Engineer: The target is a transcriptional regulator from Ferrovum, possibly just one domain of it: MKPILLAYLRTLSVSQKDELAHACNTSIGYIRKACSKGQLLSPERCVLIEQISQGVVTRKDLRPDDWHLIWPEKKQDWSMPLTQGSTN

The starting binder is a nanobody: QVQLVESGGGLVQPGGSLRLSCAASGFSISNYLMNWYRQVPGQGLEWVTSIDDRGDTFYADSVKGRFTVSRDNPKSTVSLQMNSLKPEDTGVYYCMALPKNTFGKYHWGQGTQVTVSS

A model of the two together, with the target as the first chain:
């Protein structure tokens, strides 16, 4: 899924966008193009984006049709909404 | 103290409507991406919709055309109008505020229950 990833990227500064893309071994332009063309990001990149965004964008968002085949252990994962220690 | 409080959830029949509200306190939502997520029984957390600081809206395919998100920055509130509700929309709906220029430092609400059942 592309909308939440695009919305999330718009919250990042230019340097943060570059940081995210670099961590995923790609460019921000490639990520945006993949979203607009409906191309899937690799499973590795999906995991990295989920980790970097701390769950704002999940593997399920990025691969809605096959995430359960790639990561079957996540089918039972009922996580609390992402919250960090400084939310208080 | 930063806080988000959701309200407006309840029991509704299929085809019905609900309007959720998210009230922020302790901060201004003006420079935030405001988001709705839902915890669906048996499926975990699912993104539903977002509205950014410019007012641009984003929707999951499952709710597009049925849900409308809006924000009122002076009142520090975000609203979610849910029409044509289906049993699969049942879940706990959470508001989330994401500030610009940060990697995932969020504020989450406590959630409000929406149940769609005949």
């Amino acid at each position: 899924m592309k909308p939440i990833l695009l919305a999330y990227l718009r919250t990042l500064s230019v340097s943060q966008k570059d940081e995210l893309a670099h961590a995923c071994n790609t460019s921000i332009g490639y990520i945006r193009k993949a979203c607009s063309k409906g191309q899937l990001l690799s499973p590795e990149r999906c995991v990295l984006i989920e980790q970097i965004s701390q769950g704002v964008v999940t593997r399920k968002d990025l691969r809605p049709d096959d995430w359960h085949l790639i990561w079957p252990e996540k089918k039972q994962d009922w996580s609390m909404p992402l919250t960090q220690g400084s939310t208080n | 103290q930063v806080q988000l409080v959701e309200s407006g959830g309840g029991l509704v029949q299929p085809g019905g409507s609900l309007r959720l509200s998210c009230a922020a306190s302790g901060f201004s939502i003006s420079n935030y991406l405001m988001n709705w997520y839902r915890q669906v029984p048996g499926q975990g957390l699912e993104w539903v919709t977002s509205i950014d600081d410019r007012g641009d809206t984003f929707y999951a395919d499952s709710v597009k055309g049925r849900f409308t998100v809006s924000r009122d920055n002076p009142k520090s509130t975000v609203s979610l109008q849910m029409n044509s509700l289906k049993p699969e929309d049942t879940g706990v709906y959470y508001c989330m505020a994401l500030p610009k220029n940060t990697f995932g430092k969020y504020h989450w609400g406590q959630g409000t229950q929406v149940t769609v059942s005949s």

Where does it sit?

Analyst: On a mostly helical surface. CDR1 and CDR2 lie around target A7, R10 and T11, while CDR3 reaches target L12, Q16 and the loop holding Q54 and V56. Numbering is sequential along each chain, not by antibody convention. All structures and outcomes here are computed rather than measured.

Engineer: Taking the starting binder as the reference, can you tell me whether G55L damages the interface?

Analyst: No, predicted binding holds, and the reference stays. Neither glycine nor leucine at this CDR2 position keeps hold of the target, though binder Q39 now meets target W78.

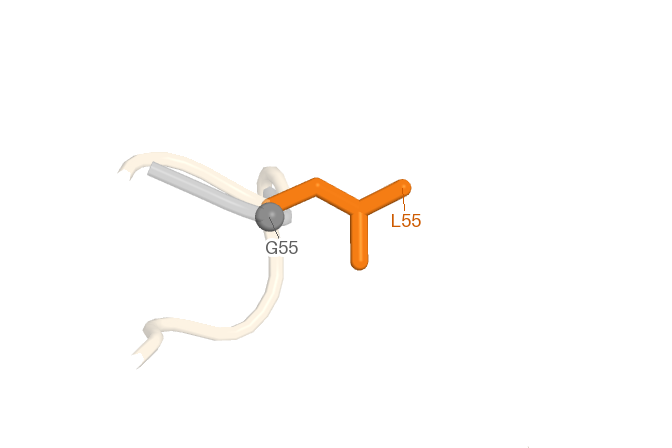
G55L, with no target residue near enough to draw; close-ups show old side chains gray, new ones orange and target residues blue. Throughout, dashed lines are the polar contacts of just the one model drawn; a bond that most other predictions lack is treated as absent in the text.

Engineer: Does the L98I variant lose affinity?

Analyst: No, predicted affinity is preserved. In CDR3, isoleucine keeps leucine's contacts with target T11 and V56 but not Y8. Binder M96 also leaves target V56, and binder Y106 loses its hydrogen bond. The reference keeps leucine.

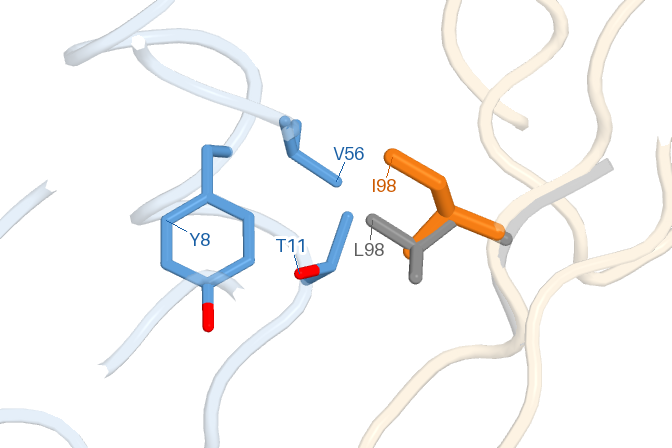
L98I with target Y8, T11 and V56.

Engineer: Would K100Y be worth keeping?

Analyst: Not especially; modelled binding barely changes, so it is dropped. The CDR3 lysine only grazes target R10 and T11, and tyrosine rests against both without evident benefit.

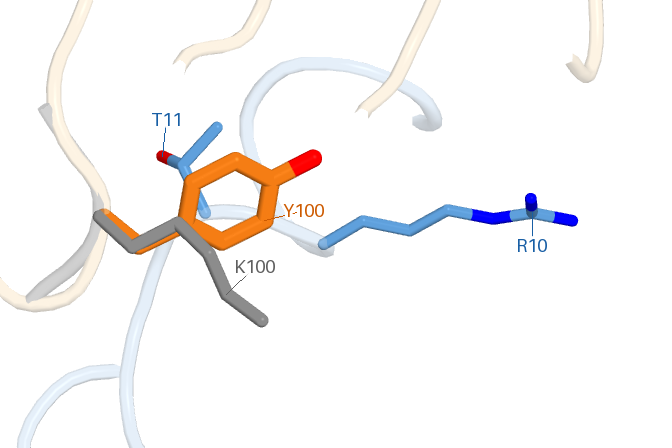
K100Y with target R10 and T11.

Engineer: Might S50P bind more poorly?

Analyst: Yes, far poorer binding is expected. The CDR2 serine just brushes target I4, yet with proline the binder cannot be placed reliably. Proline restricts the backbone and lacks an amide hydrogen, so it may distort the strand.

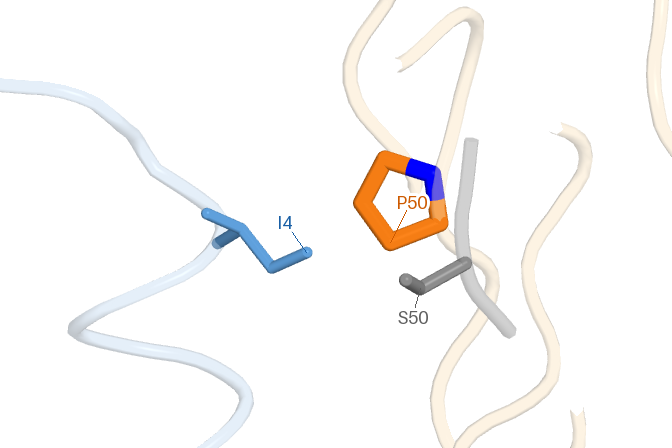
S50P with target I4.

Engineer: Does D56L damage the interface?

Analyst: No, it is predicted to benefit binding and becomes the reference. This CDR2 position trades a salt bridge with target R10 for packing against it, and binder W47 gains contact with target K2. Arginine's hydrocarbon stem may suit a nonpolar neighbour, especially with binder D52 already supplying a countercharge.

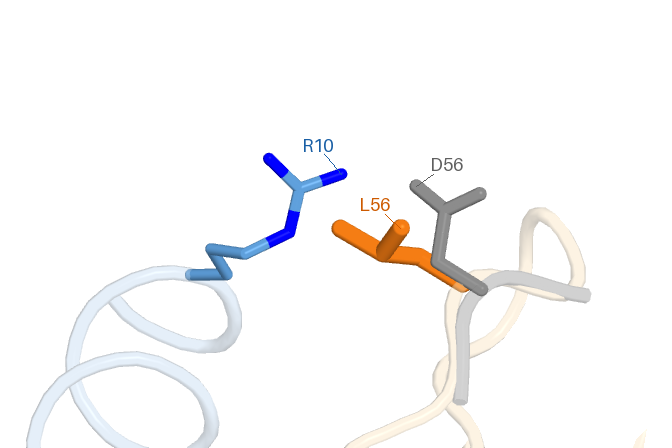
D56L with target R10.

Engineer: Does Y106R lose affinity?

Analyst: No, it gains predicted affinity and is carried forward. Like tyrosine, this CDR3 arginine hydrogen-bonds to the backbone of target Q54 and lies against V56, though packing on Q54 goes. The backbone of binder F103 switches its hydrogen bond from target Q54 to Y8, and binder M96 leaves target V56. The gain may come from CDR3 settling differently.

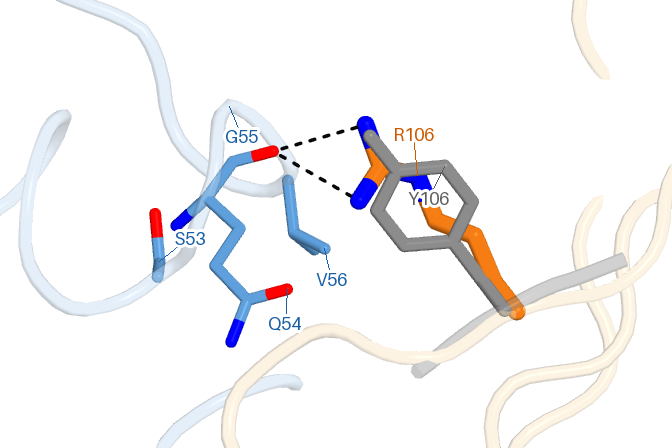
Y106R with target S53, Q54, G55 and V56.

Engineer: If R106Q were adopted, would it be worth keeping?

Analyst: No, predicted binding declines, so arginine stays. Glutamine makes the same contacts with target Q54 and V56, which leaves the difference unexplained.

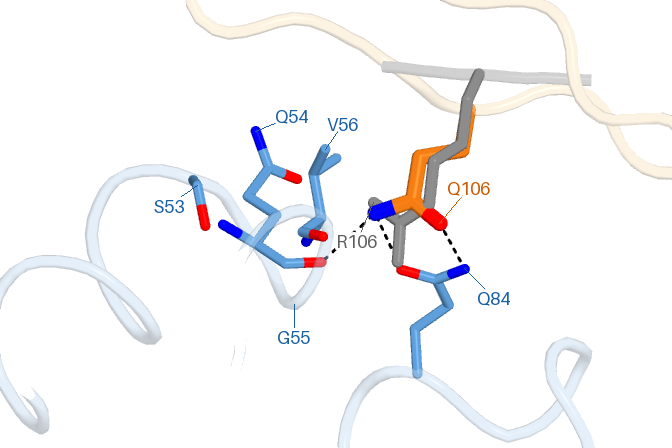
R106Q with target S53, Q54, V56 and Q84.

Engineer: Might N101T+F103W+G104R bind more poorly?

Analyst: Yes, much poorer binding is expected. In the reference, binder N101 hydrogen-bonds with target T11, S13 and Q16, binder F103 nestles against target L12, Q16, E19 and I52, and binder G104 skims the surface. None of the new residues holds a stable contact, and binder R106 loses target V56. This stretch of CDR3 seems dislodged, but no single replacement can be blamed.

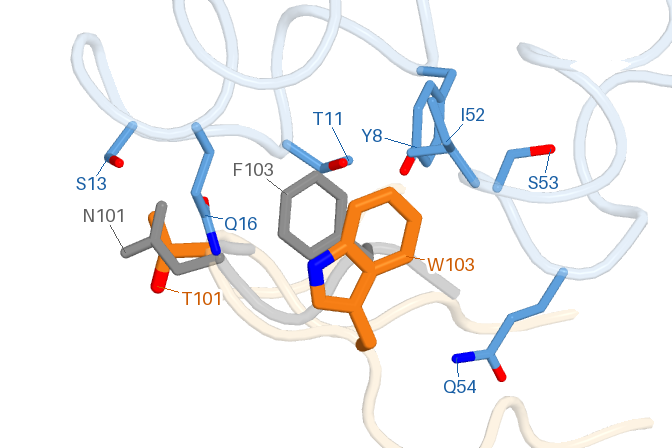
N101T and F103W with target Y8, T11, S13, Q16 and I52.

Engineer: Can you tell me whether G55L+P99L+N101G damages the interface?

Analyst: No, binding is predicted to benefit, and all three enter the reference. Binder positions 55 and 99 make no lasting contact before or after. Glycine keeps the backbone hydrogen bonds to target T11 and Q16 but gives up asparagine's bond to S13, while binder L98 loses target T11. Removing proline and adding glycine might let CDR3 relax, though the contacts neither explain the gain nor assign credit.

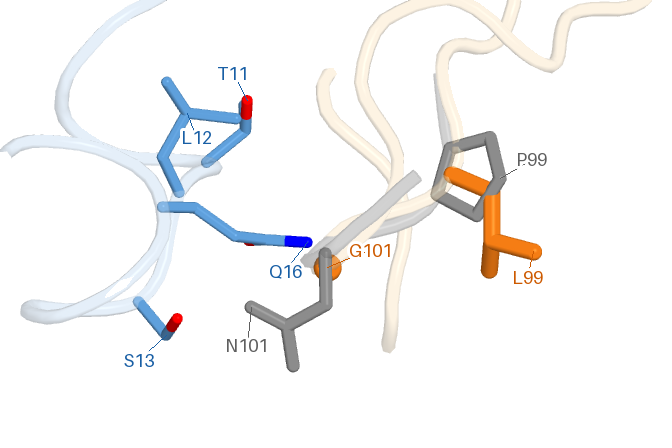
P99L and N101G with target T11, L12, S13 and Q16.

Engineer: Does T102L lose affinity?

Analyst: Yes, predicted affinity is lost. The CDR3 threonine lightly touches target L12 and Q16, whereas leucine presses against those and E19 and I52, the patch binder F103 uses. Despite added packing elsewhere, F103 loses target L12 and its bond to Y8, and binder G101 loses its bond to target Q16. Leucine may be competing with its neighbour.

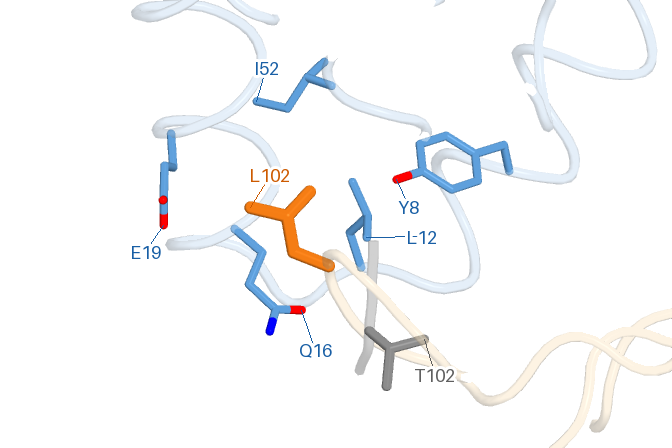
T102L with target Y8, L12, Q16, E19 and I52.

Engineer: Would T102V be worth keeping?

Analyst: No, modelled binding declines sharply. Valine only grazes target Q16, and binder F103 loses target I52 and its bond to Y8, although binder Y37 and F58 gain contacts. Valine resembles threonine with a methyl in place of the hydroxyl, so that hydroxyl may support the loop's shape.

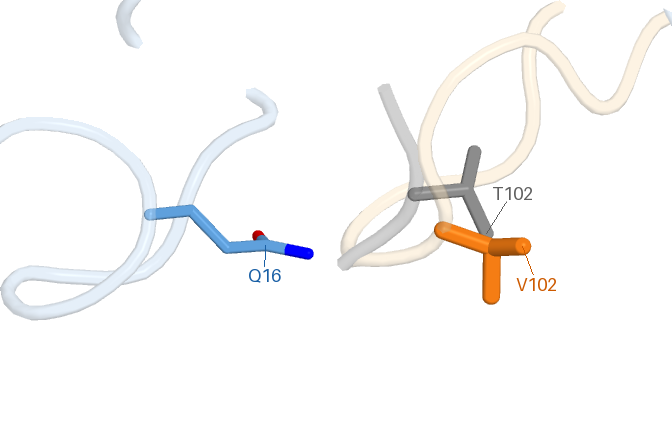
T102V with target Q16.

Engineer: Might L56I+G101L+G104L bind more poorly?

Analyst: Yes, it is expected to bind far worse. Isoleucine still lies against target R10. Binder L101 keeps the backbone bonds and adds packing on target L12 and S13, and binder L104 leans on target Q54. These added contacts do not account for the loss.

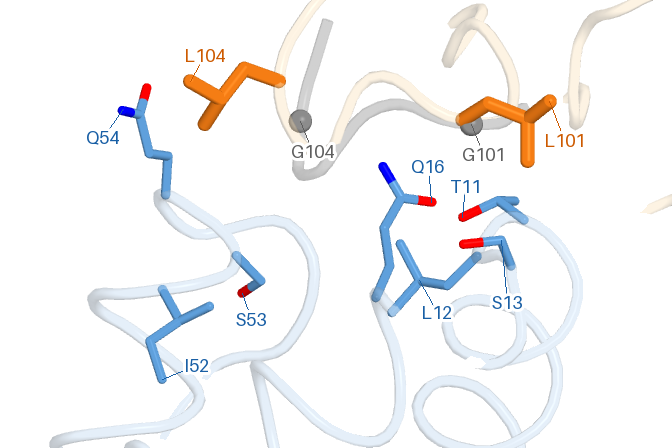
G101L and G104L with target T11, L12, S13, Q16 and Q54.

Engineer: Does G104L alone damage the interface?

Analyst: Yes, predicted binding suffers badly, so this replacement could suffice to explain the previous step. Glycine skims target S53, Q54, V56 and G85, while leucine packs against Q54, with new contacts from binder Y37, F58 and R106. The loop may need glycine's small size or unusual backbone angles.

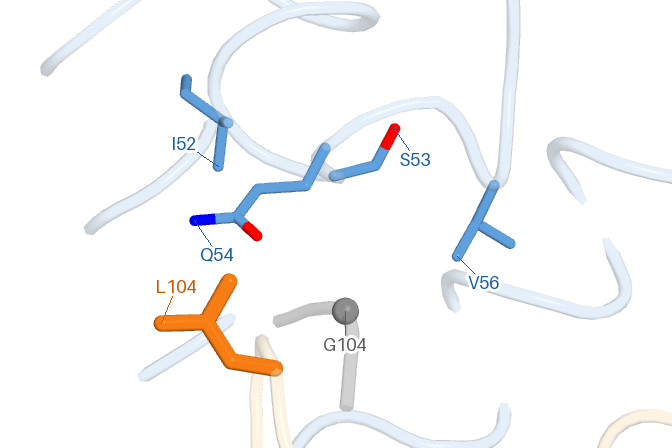
G104L with target I52, S53, Q54 and V56.

Engineer: Does F58Y lose affinity?

Analyst: No, computed affinity is preserved. Either CDR2 ring covers target L6 and A7. Tyrosine swaps packing on target R10 for a hydrogen bond, apparently an even trade, and binder W108 reaches target T87. The reference keeps phenylalanine.

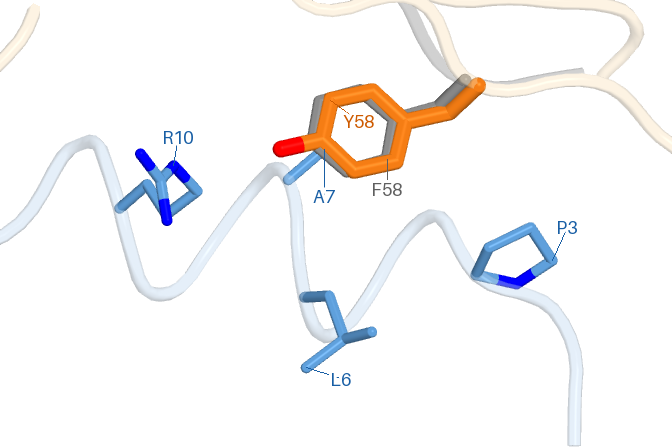
F58Y with target P3, L6, A7 and R10.

Engineer: Would R54K be worth adopting?

Analyst: Not especially; predicted binding barely changes, and arginine stays. It puts a positive charge in CDR2 close to target R10, which lysine scarcely touches. Both are positive, so this step does not test removing the charge.

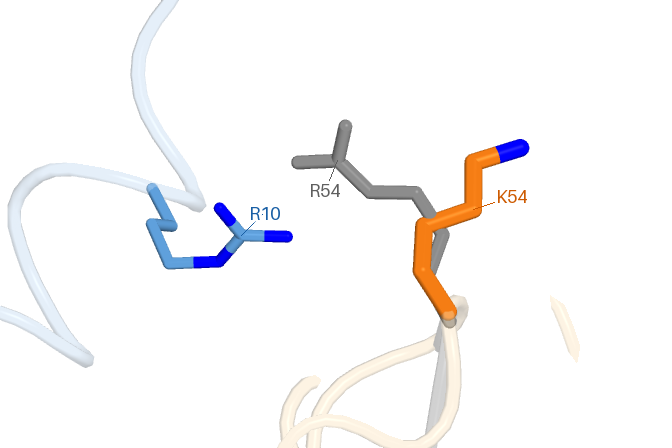
R54K with target R10.

Engineer: Might T102K bind more poorly?

Analyst: Yes, poorer binding is expected. Lysine keeps threonine's faint contact with target Q16 but not L12. That explains little, though the outcome fits the idea that threonine helps shape CDR3.

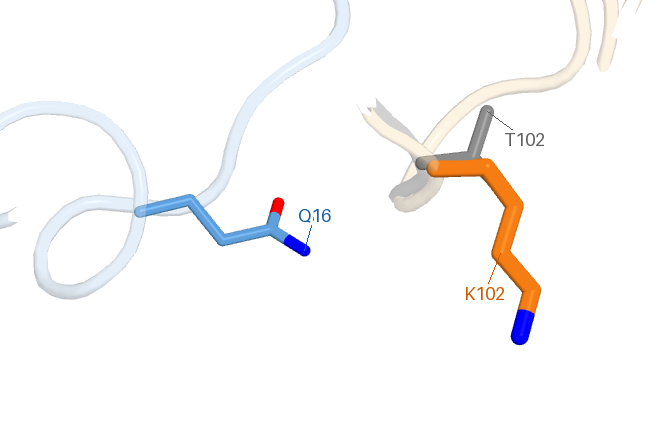
T102K with target Q16.

Engineer: Does F103L damage the interface?

Analyst: No, binding is predicted to hold, and the reference stays. Leucine loses the ring's packing on target L12, Q16, E19 and I52 but retains the backbone hydrogen bond to Y8. Backbone placement may matter more here than the ring.

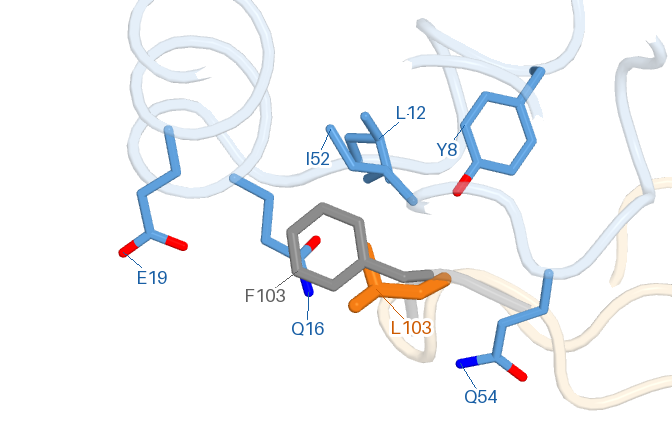
F103L with target Y8, L12, Q16, E19 and I52.

Engineer: Does L33F+S50E+R54N lose affinity?

Analyst: Yes, a large loss is predicted, with no dependable binding arrangement. In the reference, L33 of CDR1 sits against target A7 and T11, binder S50 brushes target A7, and binder R54 lies near target R10. Extra bulk or a buried charge might disrupt the fit against this helix, but the effects cannot be separated.

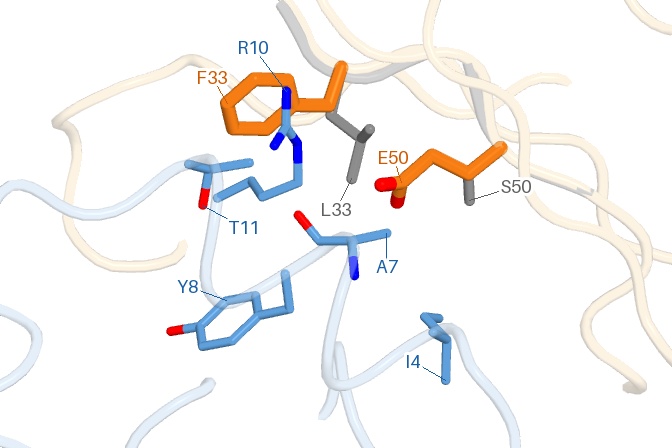
L33F and S50E laid onto the reference pose, with target I4, A7, Y8, R10 and T11.

Engineer: Would D52Y be worth keeping?

Analyst: Not especially; modelled binding hardly moves, so it is left out. In CDR2, the salt bridge to target R10 gives way to packing on R10 and T11. Binder R54 no longer sits close to that arginine, and binder F58 leaves it while gaining target P3. Packing seems able to stand in for the charge pair.

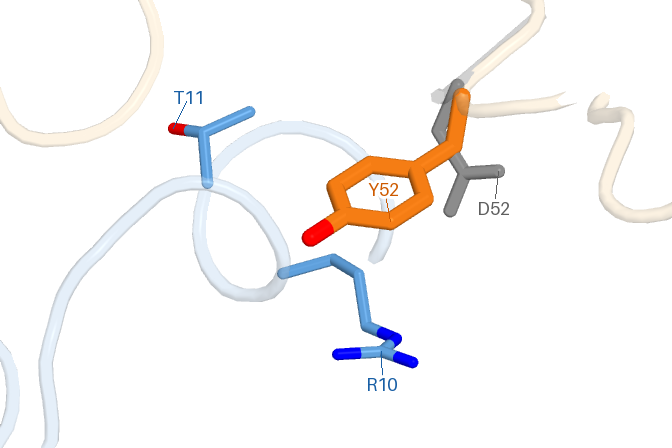
D52Y with target R10 and T11.

Engineer: Which design is best overall?

Analyst: The one carrying G55L+D56L+P99L+N101G+Y106R, predicted to bind far better than the start, with a confidently modelled interface: QVQLVESGGGLVQPGGSLRLSCAASGFSISNYLMNWYRQVPGQGLEWVTSIDDRLLTFYADSVKGRFTVSRDNPKSTVSLQMNSLKPEDTGVYYCMALLKGTFGKRHWGQGTQVTVSS

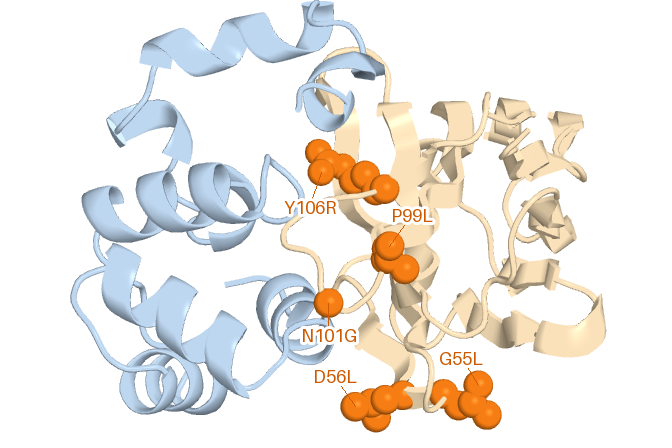
The final complex, target pale blue and binder pale orange, with side chains that differ from the start as orange spheres.

Engineer: What does this target want from a binder?

Analyst: The predictions favor nonpolar packing along the target's first helix, from binder L33, W47, L56 and F58. Beside target R10, leucine is preferred to aspartate at binder position 56, while 52 accepts aspartate or tyrosine and 58 accepts phenylalanine or tyrosine.

In CDR3, they favor backbone hydrogen bonds from binder 101 to target T11 and Q16, and from binder 103 to target Y8. Leucine or isoleucine serves at binder 98, and phenylalanine or leucine at 103. Arginine is preferred to tyrosine or glutamine at 106, facing target Q54 and V56. Binder L55, L99 and G101 are favored as a set.

They also favor keeping binder T102 and G104, and avoiding proline at binder 50 or the combination L33F+S50E+R54N. Leucine at 102 or 104 adds packing yet weakens predicted binding, which suggests that preserving the loop's shape counts for more than covering extra surface.